# Side-chain swaps in a minibinder against a bacterial DUF6129 protein

The starting design was a 94-residue minibinder that lay against its target, a bacterial DUF6129 domain-containing protein, mainly through its third helix. All structures and binding effects here came from structure prediction, not laboratory measurement.

Target sequence: MTDMAISLEQVENLTGMLVALPSGENPVPAVRAGFPELSVSRCSADDMRDEAPFRCVGDYDVFLVDTSSHCWRIIDEPAVATGVILAARS

Starting binder: NDDEEVVDDYDGEETKKAVKALKRLKKLIKKLVLKYKKKYGIKSKLAKAILRKFMDKVAEKYVKKEAKKLNMSPKITDFYIFFLKLLVKRVVNQ

Predicted structure:
């Protein structure tokens, strides 16, 4: 609900959405609808293979990102996350 | 294997053009990093850091050029710059 950061509870809600979606369905619309203040991006897991995800759930590796500046940073603390990257496995 | 599924669909036509440009830039950046690694024998941590910093700026320049040409949003532009910098990091360290 805040425009600055998300809580661990919100991360758990987001990951729950990813588990509940049918296989192959694009999660981005649902996640954006549930978290309208969050920057949501999707890519392949292969593109992110050298980075440590925050969570791995269902078909996705979930990365928390600080998008507050033009120099995006992968972070590991929900309190500073303003975006997520959903990296689809295969 | 480079999977090119990068960004969800904000605008079908603009996203399609941007994805095509990103695929081309990924190939170009990878080729340049590998070329310079071979040409200069880049092996040490310091040499890799220097090459990475240089190629990060090259990647940023190319994405901004495409973003102006394609009238890409700042958010998509920032994401693509971030994305290519991850590619630079990976290929430099291979």
């Amino acid at each position: 609900m805040t425009d600055m950061a998300i809580s661990l509870e919100q991360v758990e809600n987001l990951t729950g959405m990813l588990v509940a979606l049918p296989s192959g369905e694009n999660p981005v619309p649902a996640v954006r609808a549930g978290f309208p203040e969050l920057s949501v991006s999707r890519c392949s897991a292969d593109d992110m293979r050298d980075e440590a995800p925050f969570r791995c759930v269902g078909d996705y590796d979930v990365f928390l990102v600080d998008t507050s500046s033009h120099c995006w940073r992968i972070i590991d603390e929900p309190a500073v996350a303003t975006g997520v990257i959903l990296a689809a496995r295969s | 294997n480079d999977d090119e599924e990068v960004v969800d669909d904000y605008d079908g036509e603009e996203t399609k053009k941007a994805v095509k440009a990103l695929k081309r830039l990924k190939k170009l950046i990878k080729k340049l990093v590998l070329k310079y690694k071979k040409k200069y024998g880049i092996k040490s941590k310091l040499a890799k850091a220097i090459l990475r910093k240089f190629m990060d700026k090259v990647a940023e320049k190319y994405v901004k050029k495409e973003a102006k040409k394609l009238n890409m949003s700042p958010k998509i532009t920032d994401f693509y710059i971030f994305f290519l910098k991850l590619l630079v990091k990976r290929v430099v360290n291979q």

On that helix, F79 and F82 rested against target W72 and I85, with D78 hydrogen-bonded to nearby target H70. Farther along, F83, L86, K89 and R90 met the target's largely acidic stretch from D47 to E51. Elsewhere, binder K26 formed a salt bridge with target D47, while the binder's V7 and Y10 hydrogen-bonded to the target's R42 backbone and R32, respectively.

## Trial 1: P74->Q and L86->I

Both swaps were in helix 3, where P74 had no lasting contact and L86 leaned on target M48 and E51. The prediction was that making them would improve binding, and both were kept.

Q74 reached target H70 and I86 retained leucine's partners, although binder Y10 stopped resting on target R32. The added contact may have helped, but neither swap was tested alone.

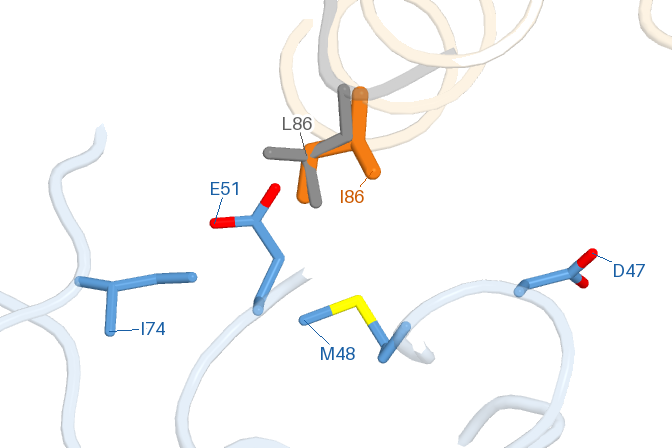
L86->I near target D47, M48, E51 and I74, with the old side chain gray, the new one orange and target residues blue. These views use one predicted model apiece and draw its polar contacts as dashes; the discussion ignores those that don't recur across predictions.

## Trial 2: K75->E

K75, in helix 3, only grazed target S39 and W72. The mutant showed enhanced predicted binding and became the best design so far.

E75 settled against both residues and hydrogen-bonded to S39. A carboxylate is a good acceptor for a serine hydroxyl, which may explain the gain.

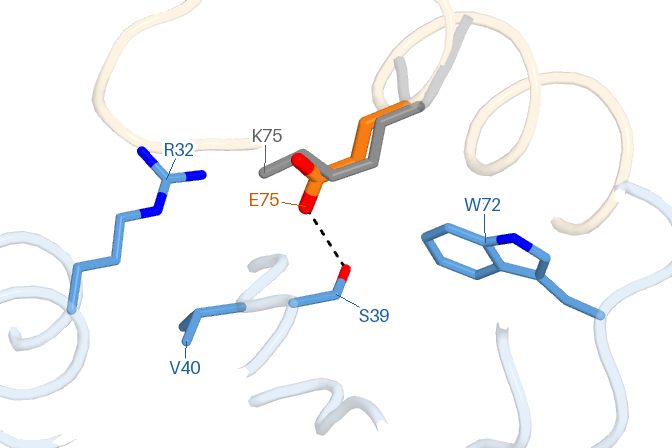
K75->E with target R32, S39, V40 and W72.

## Trial 3: D11->L and D78->L

Loop residue D11 had no regular partner, while D78 hydrogen-bonded to target H70 and lay against H70 and W72. The computed effect on binding was neutral, so neither swap was kept.

L78 preserved the packing without the hydrogen bond. L11 touched target S41 and made a backbone hydrogen bond to target R32. Several other contacts came or went, so gains and losses may have cancelled.

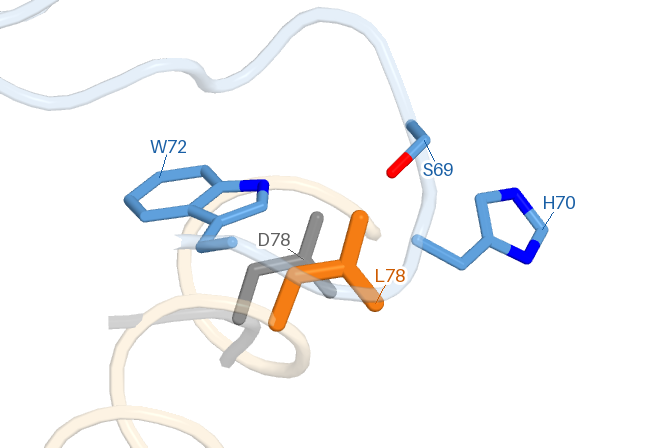
D78->L with target S69, H70 and W72.

## Trial 4: R90->D

Late in helix 3, R90 hydrogen-bonded to the target's D47 backbone, formed a salt bridge with its D50 and lay against its R49 despite their like charges. In terms of predicted binding, the swap was a large step backward from the best design so far.

D90 paired with R49 but lost the backbone bond and put a negative charge beside D50. One new salt bridge apparently could not compensate in such acidic surroundings.

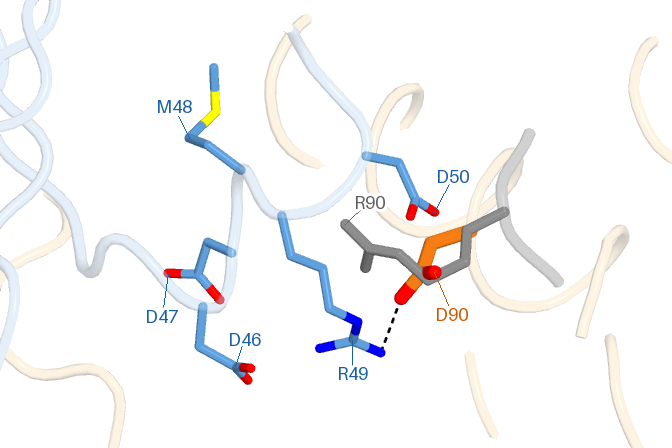
R90->D beside target residues D46 through D50.

## Trial 5: R90->A

The same arginine, with its links to target D47, R49 and D50, was next cut back to alanine. Afterward, the modelled binder held on more loosely than the best design so far, and R90 stayed.

A90 touched only R49, and the binder shifted position. Losing arginine's polar bonds probably hurt both variants, with charge repulsion adding to aspartate's larger penalty.

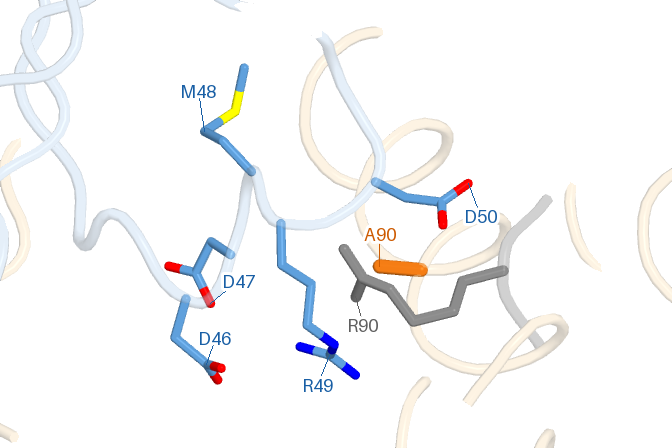
R90->A beside target residues D46 through D50.

## Trial 6: F83->R

F83, midway along helix 3, sat against target C43 and D47. Following the swap, the complex was predicted to be more stable, and R83 was carried forward.

Arginine kept the C43 contact and formed a salt bridge with D47. Binder F79 also gained target R42 and C43, and binder F82 gained target M48. A flexible chain probably suited this acidic edge better than a rigid ring and let its neighbors settle.

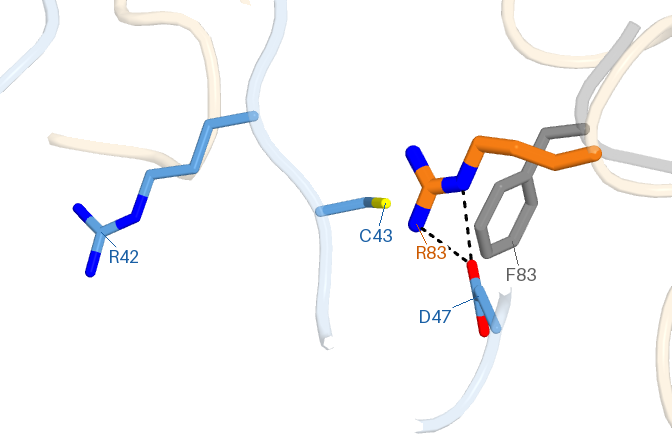
F83->R with target R42, C43 and D47.

## Trial 7: D11->S and R83->M

Binder D11 now brushed target R32, while R83 engaged target C43 and D47. Making both swaps was expected to leave binding essentially untouched, and they were not adopted.

S11 had no steady partner, and M83 nestled against target C43, D47 and M48. This suggests the salt bridge was dispensable if another long, flexible chain supplied packing, though the paired swap limits that inference.

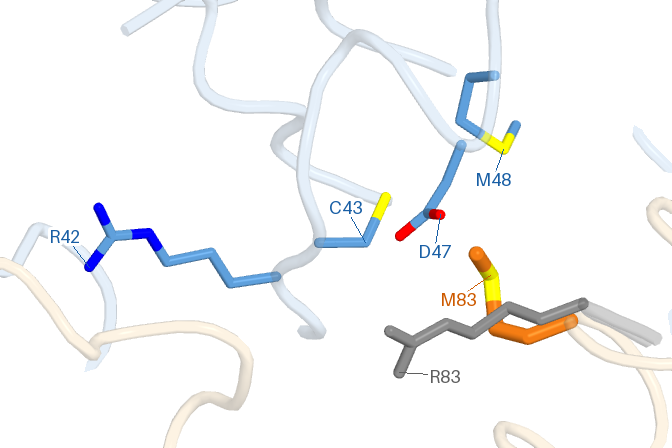
R83->M with target R42, C43, D47 and M48.

## Trial 8: Y10->V

By this point, loop residue Y10 only skimmed target N26 and V28. Predicted binding was preserved in the mutant, and the design kept tyrosine.

V10 made no lasting contact, so the ring had probably contributed little.

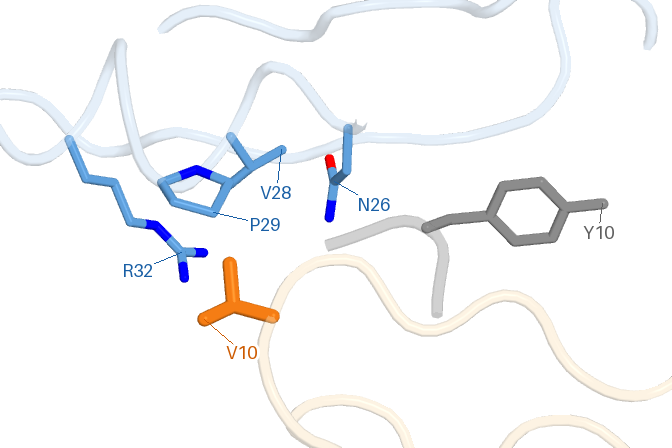
Y10->V near target N26, V28, P29 and R32, with the old binder laid onto the new pose.

## Trial 9: D8->E

D8, in the same binder loop, had no consistent contact with the target. The modelled effect of lengthening it was neutral, and D8 remained.

E8 found no partner either, as seems reasonable for a swap that kept the charge and added just one methylene.

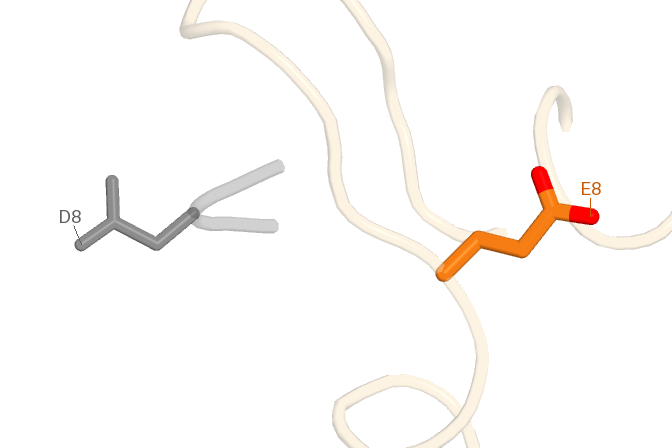
D8->E with the old binder laid onto the new pose and no target residue close enough to draw.

## Trial 10: Q74->H and F82->W

In helix 3, Q74 touched target H70, and F82 sat among target M48, W72, I74 and I85. For predicted binding, the pair was a step back from the best design so far and was dropped.

H74 lost H70. W82 kept phenylalanine's partners, but binder F79 lost target R42 and C43, and binder R83 also lost C43. The larger ring may have displaced its neighbors, although either swap could have been responsible.

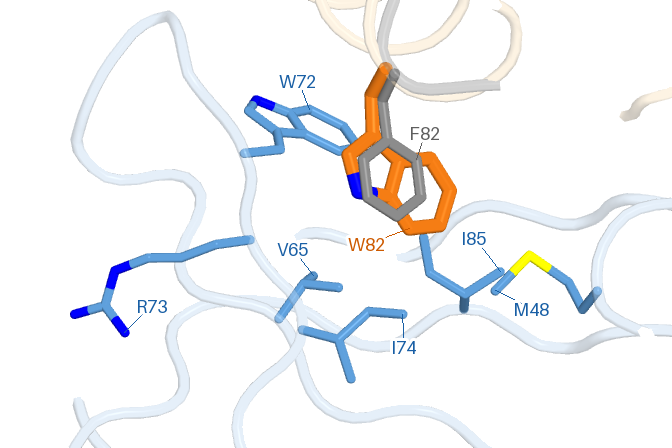
F82->W among target M48, V65, W72, R73, I74 and I85.

## Trial 11: D11->N

Loop residue D11 had only glancing contact with target R32. After the swap, the binder was predicted to hold on about as tightly as the best design so far, which stayed unchanged.

N11 had no stable contact. Together with the leucine and serine variants, this suggested that the charge here mattered little.

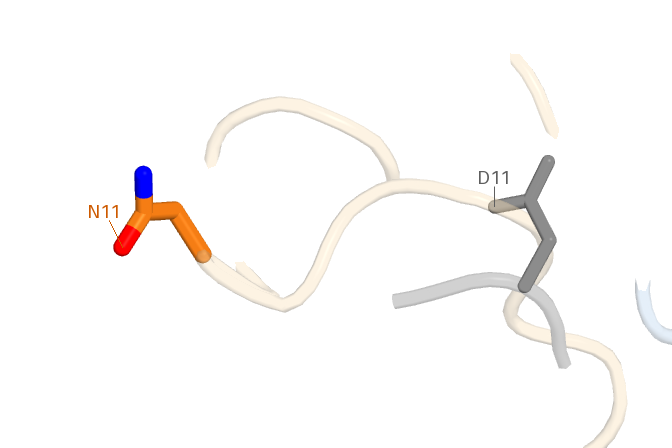
D11->N with the old binder laid onto the new pose and no target residue within drawing range.

## Trial 12: D78->N

Binder D78 lay against target H70 and W72, hydrogen-bonding to the histidine. Following the swap, the computed complex was about equally stable, and D78 was retained.

N78 still touched both residues, but the hydrogen bond disappeared, as did binder Q74's contact with H70. As with leucine, packing seemed sufficient here.

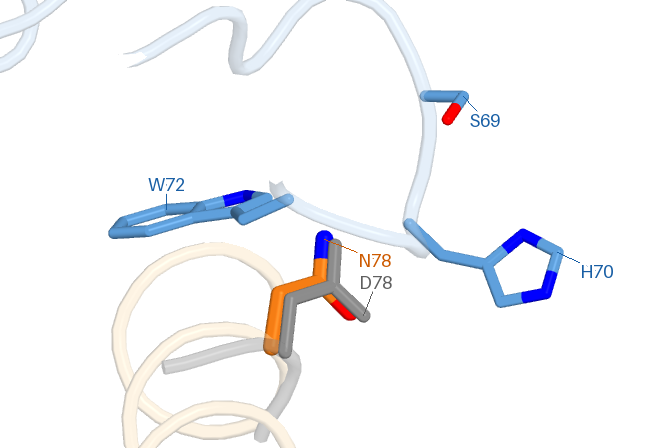
D78->N with target S69, H70 and W72.

## Trial 13: L34->K and F79->H

L34, in helix 1, had no steady target contact, whereas F79 spread across target S41, R42, C43, W72 and I85. The prediction was that these swaps would compromise binding, so both were discarded.

H79 hydrogen-bonded to S41 but packed only against W72, and K34 found no target partner. The smaller, polar ring probably covered this patch poorly, though K34 might also have disturbed the binder's fold.

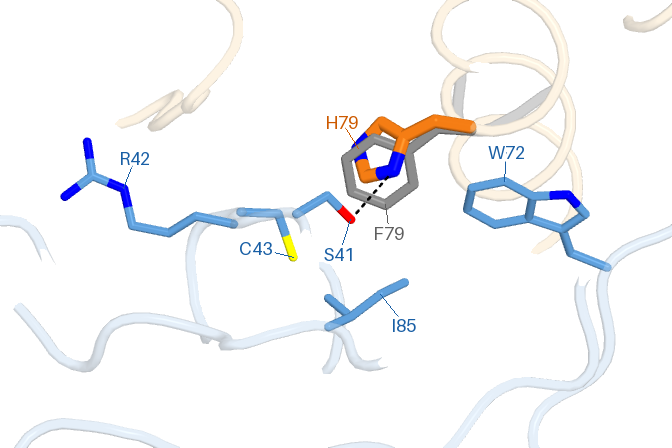
F79->H with target S41, R42, C43, W72 and I85.

## Trial 14: F79->V and R83->N

Binder F79 covered that same patch, and R83, a helical turn away, held target C43 and D47. This mutant had greatly diminished predicted binding and was set aside.

The binder could not be placed reliably, so no new contacts could be read. Shortening both side chains plausibly removed too much of the interface, but their shares cannot be separated.

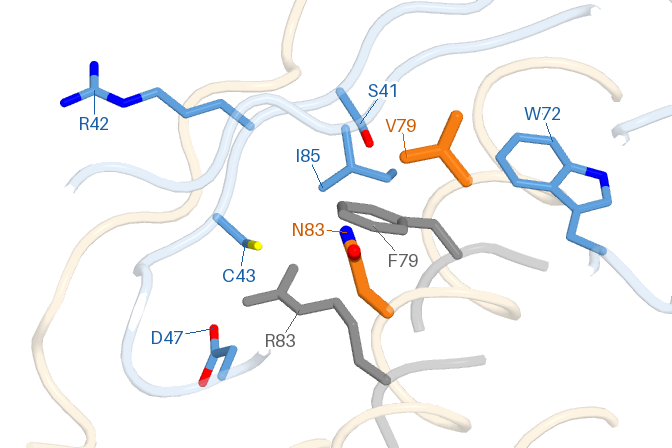
F79->V and R83->N with target S41, R42, C43, D47, W72 and I85.

## Trial 15: F79->V and F82->Q

The binder's two phenylalanines shared target W72 and I85, with F79 also reaching the target's S41 to C43 and F82 its M48 and I74. The computed effect on binding was strongly negative, and both rings stayed.

No trustworthy bound arrangement emerged. A small valine and a polar glutamine together probably could not replace the aromatic cover on this largely hydrophobic surface.

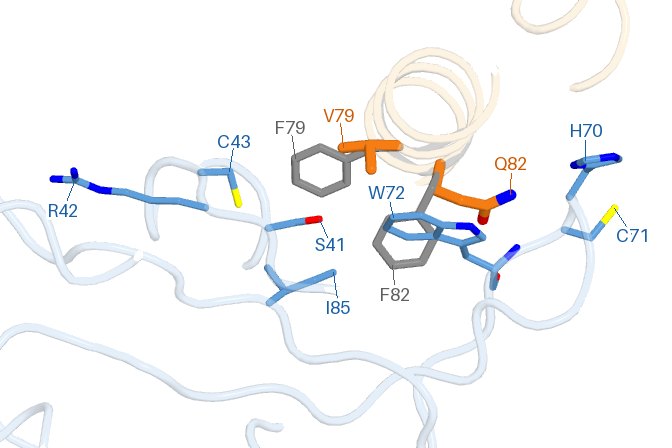
F79->V and F82->Q laid onto the earlier design's pose, near target S41, R42, C43, W72 and I85.

## Trial 16: Y10->W

In the binder's loop, Y10 lightly touched target N26 and V28. In terms of predicted binding, tryptophan was neither a gain nor a loss against the best design so far, and it was not kept.

W10 merely brushed target R32. With valine also tolerated, size seemed unimportant here.

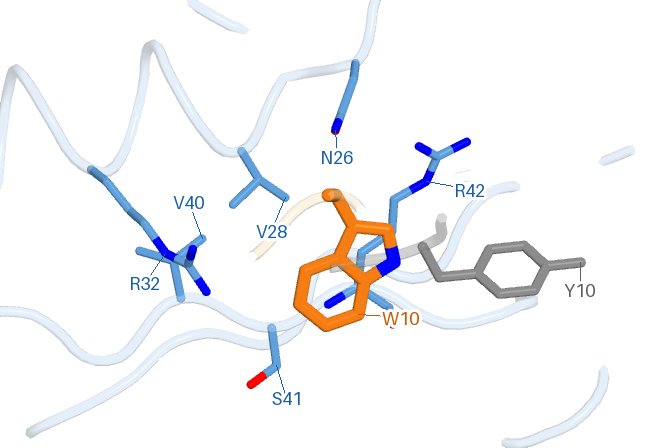
Y10->W near target N26, V28, R32 and V40 through R42, with the old binder laid onto the new pose.

## The final design: P74->Q, K75->E, F83->R and L86->I

The overall best came from trial 6. Its predicted binding was far better than the start's, with a confidently modelled interface.

Final binder: NDDEEVVDDYDGEETKKAVKALKRLKKLIKKLVLKYKKKYGIKSKLAKAILRKFMDKVAEKYVKKEAKKLNMSQEITDFYIFRLKILVKRVVNQ

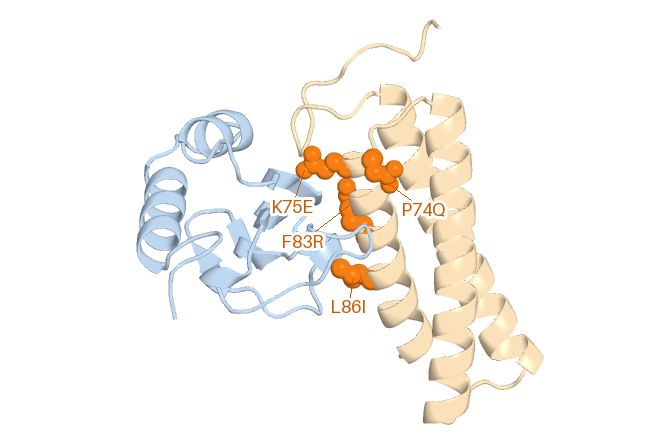
The final complex, with the target pale blue, the binder pale orange and side chains that differ from the start as orange spheres.

## What this target wants

The predictions favor a helix with phenylalanines at binder positions 79 and 82, covering the surface around target W72 and I85. Toward the target's acidic stretch, they favor arginine at 90 and a long, flexible chain at 83, either arginine or possibly methionine. Binder K26 and K89 supplied salt bridges to target D47 and E51 but were never varied.

Glutamate is favored at binder position 75, facing target S39, while Q74 and I86 are supported only as a pair. Binder positions 8, 10, 11 and 78 tolerated the swaps tried.

The predictions argue against a short or acidic residue at 90. They also caution against small or polar replacements for the central phenylalanines and against tryptophan at 82, though that evidence came entirely from paired swaps.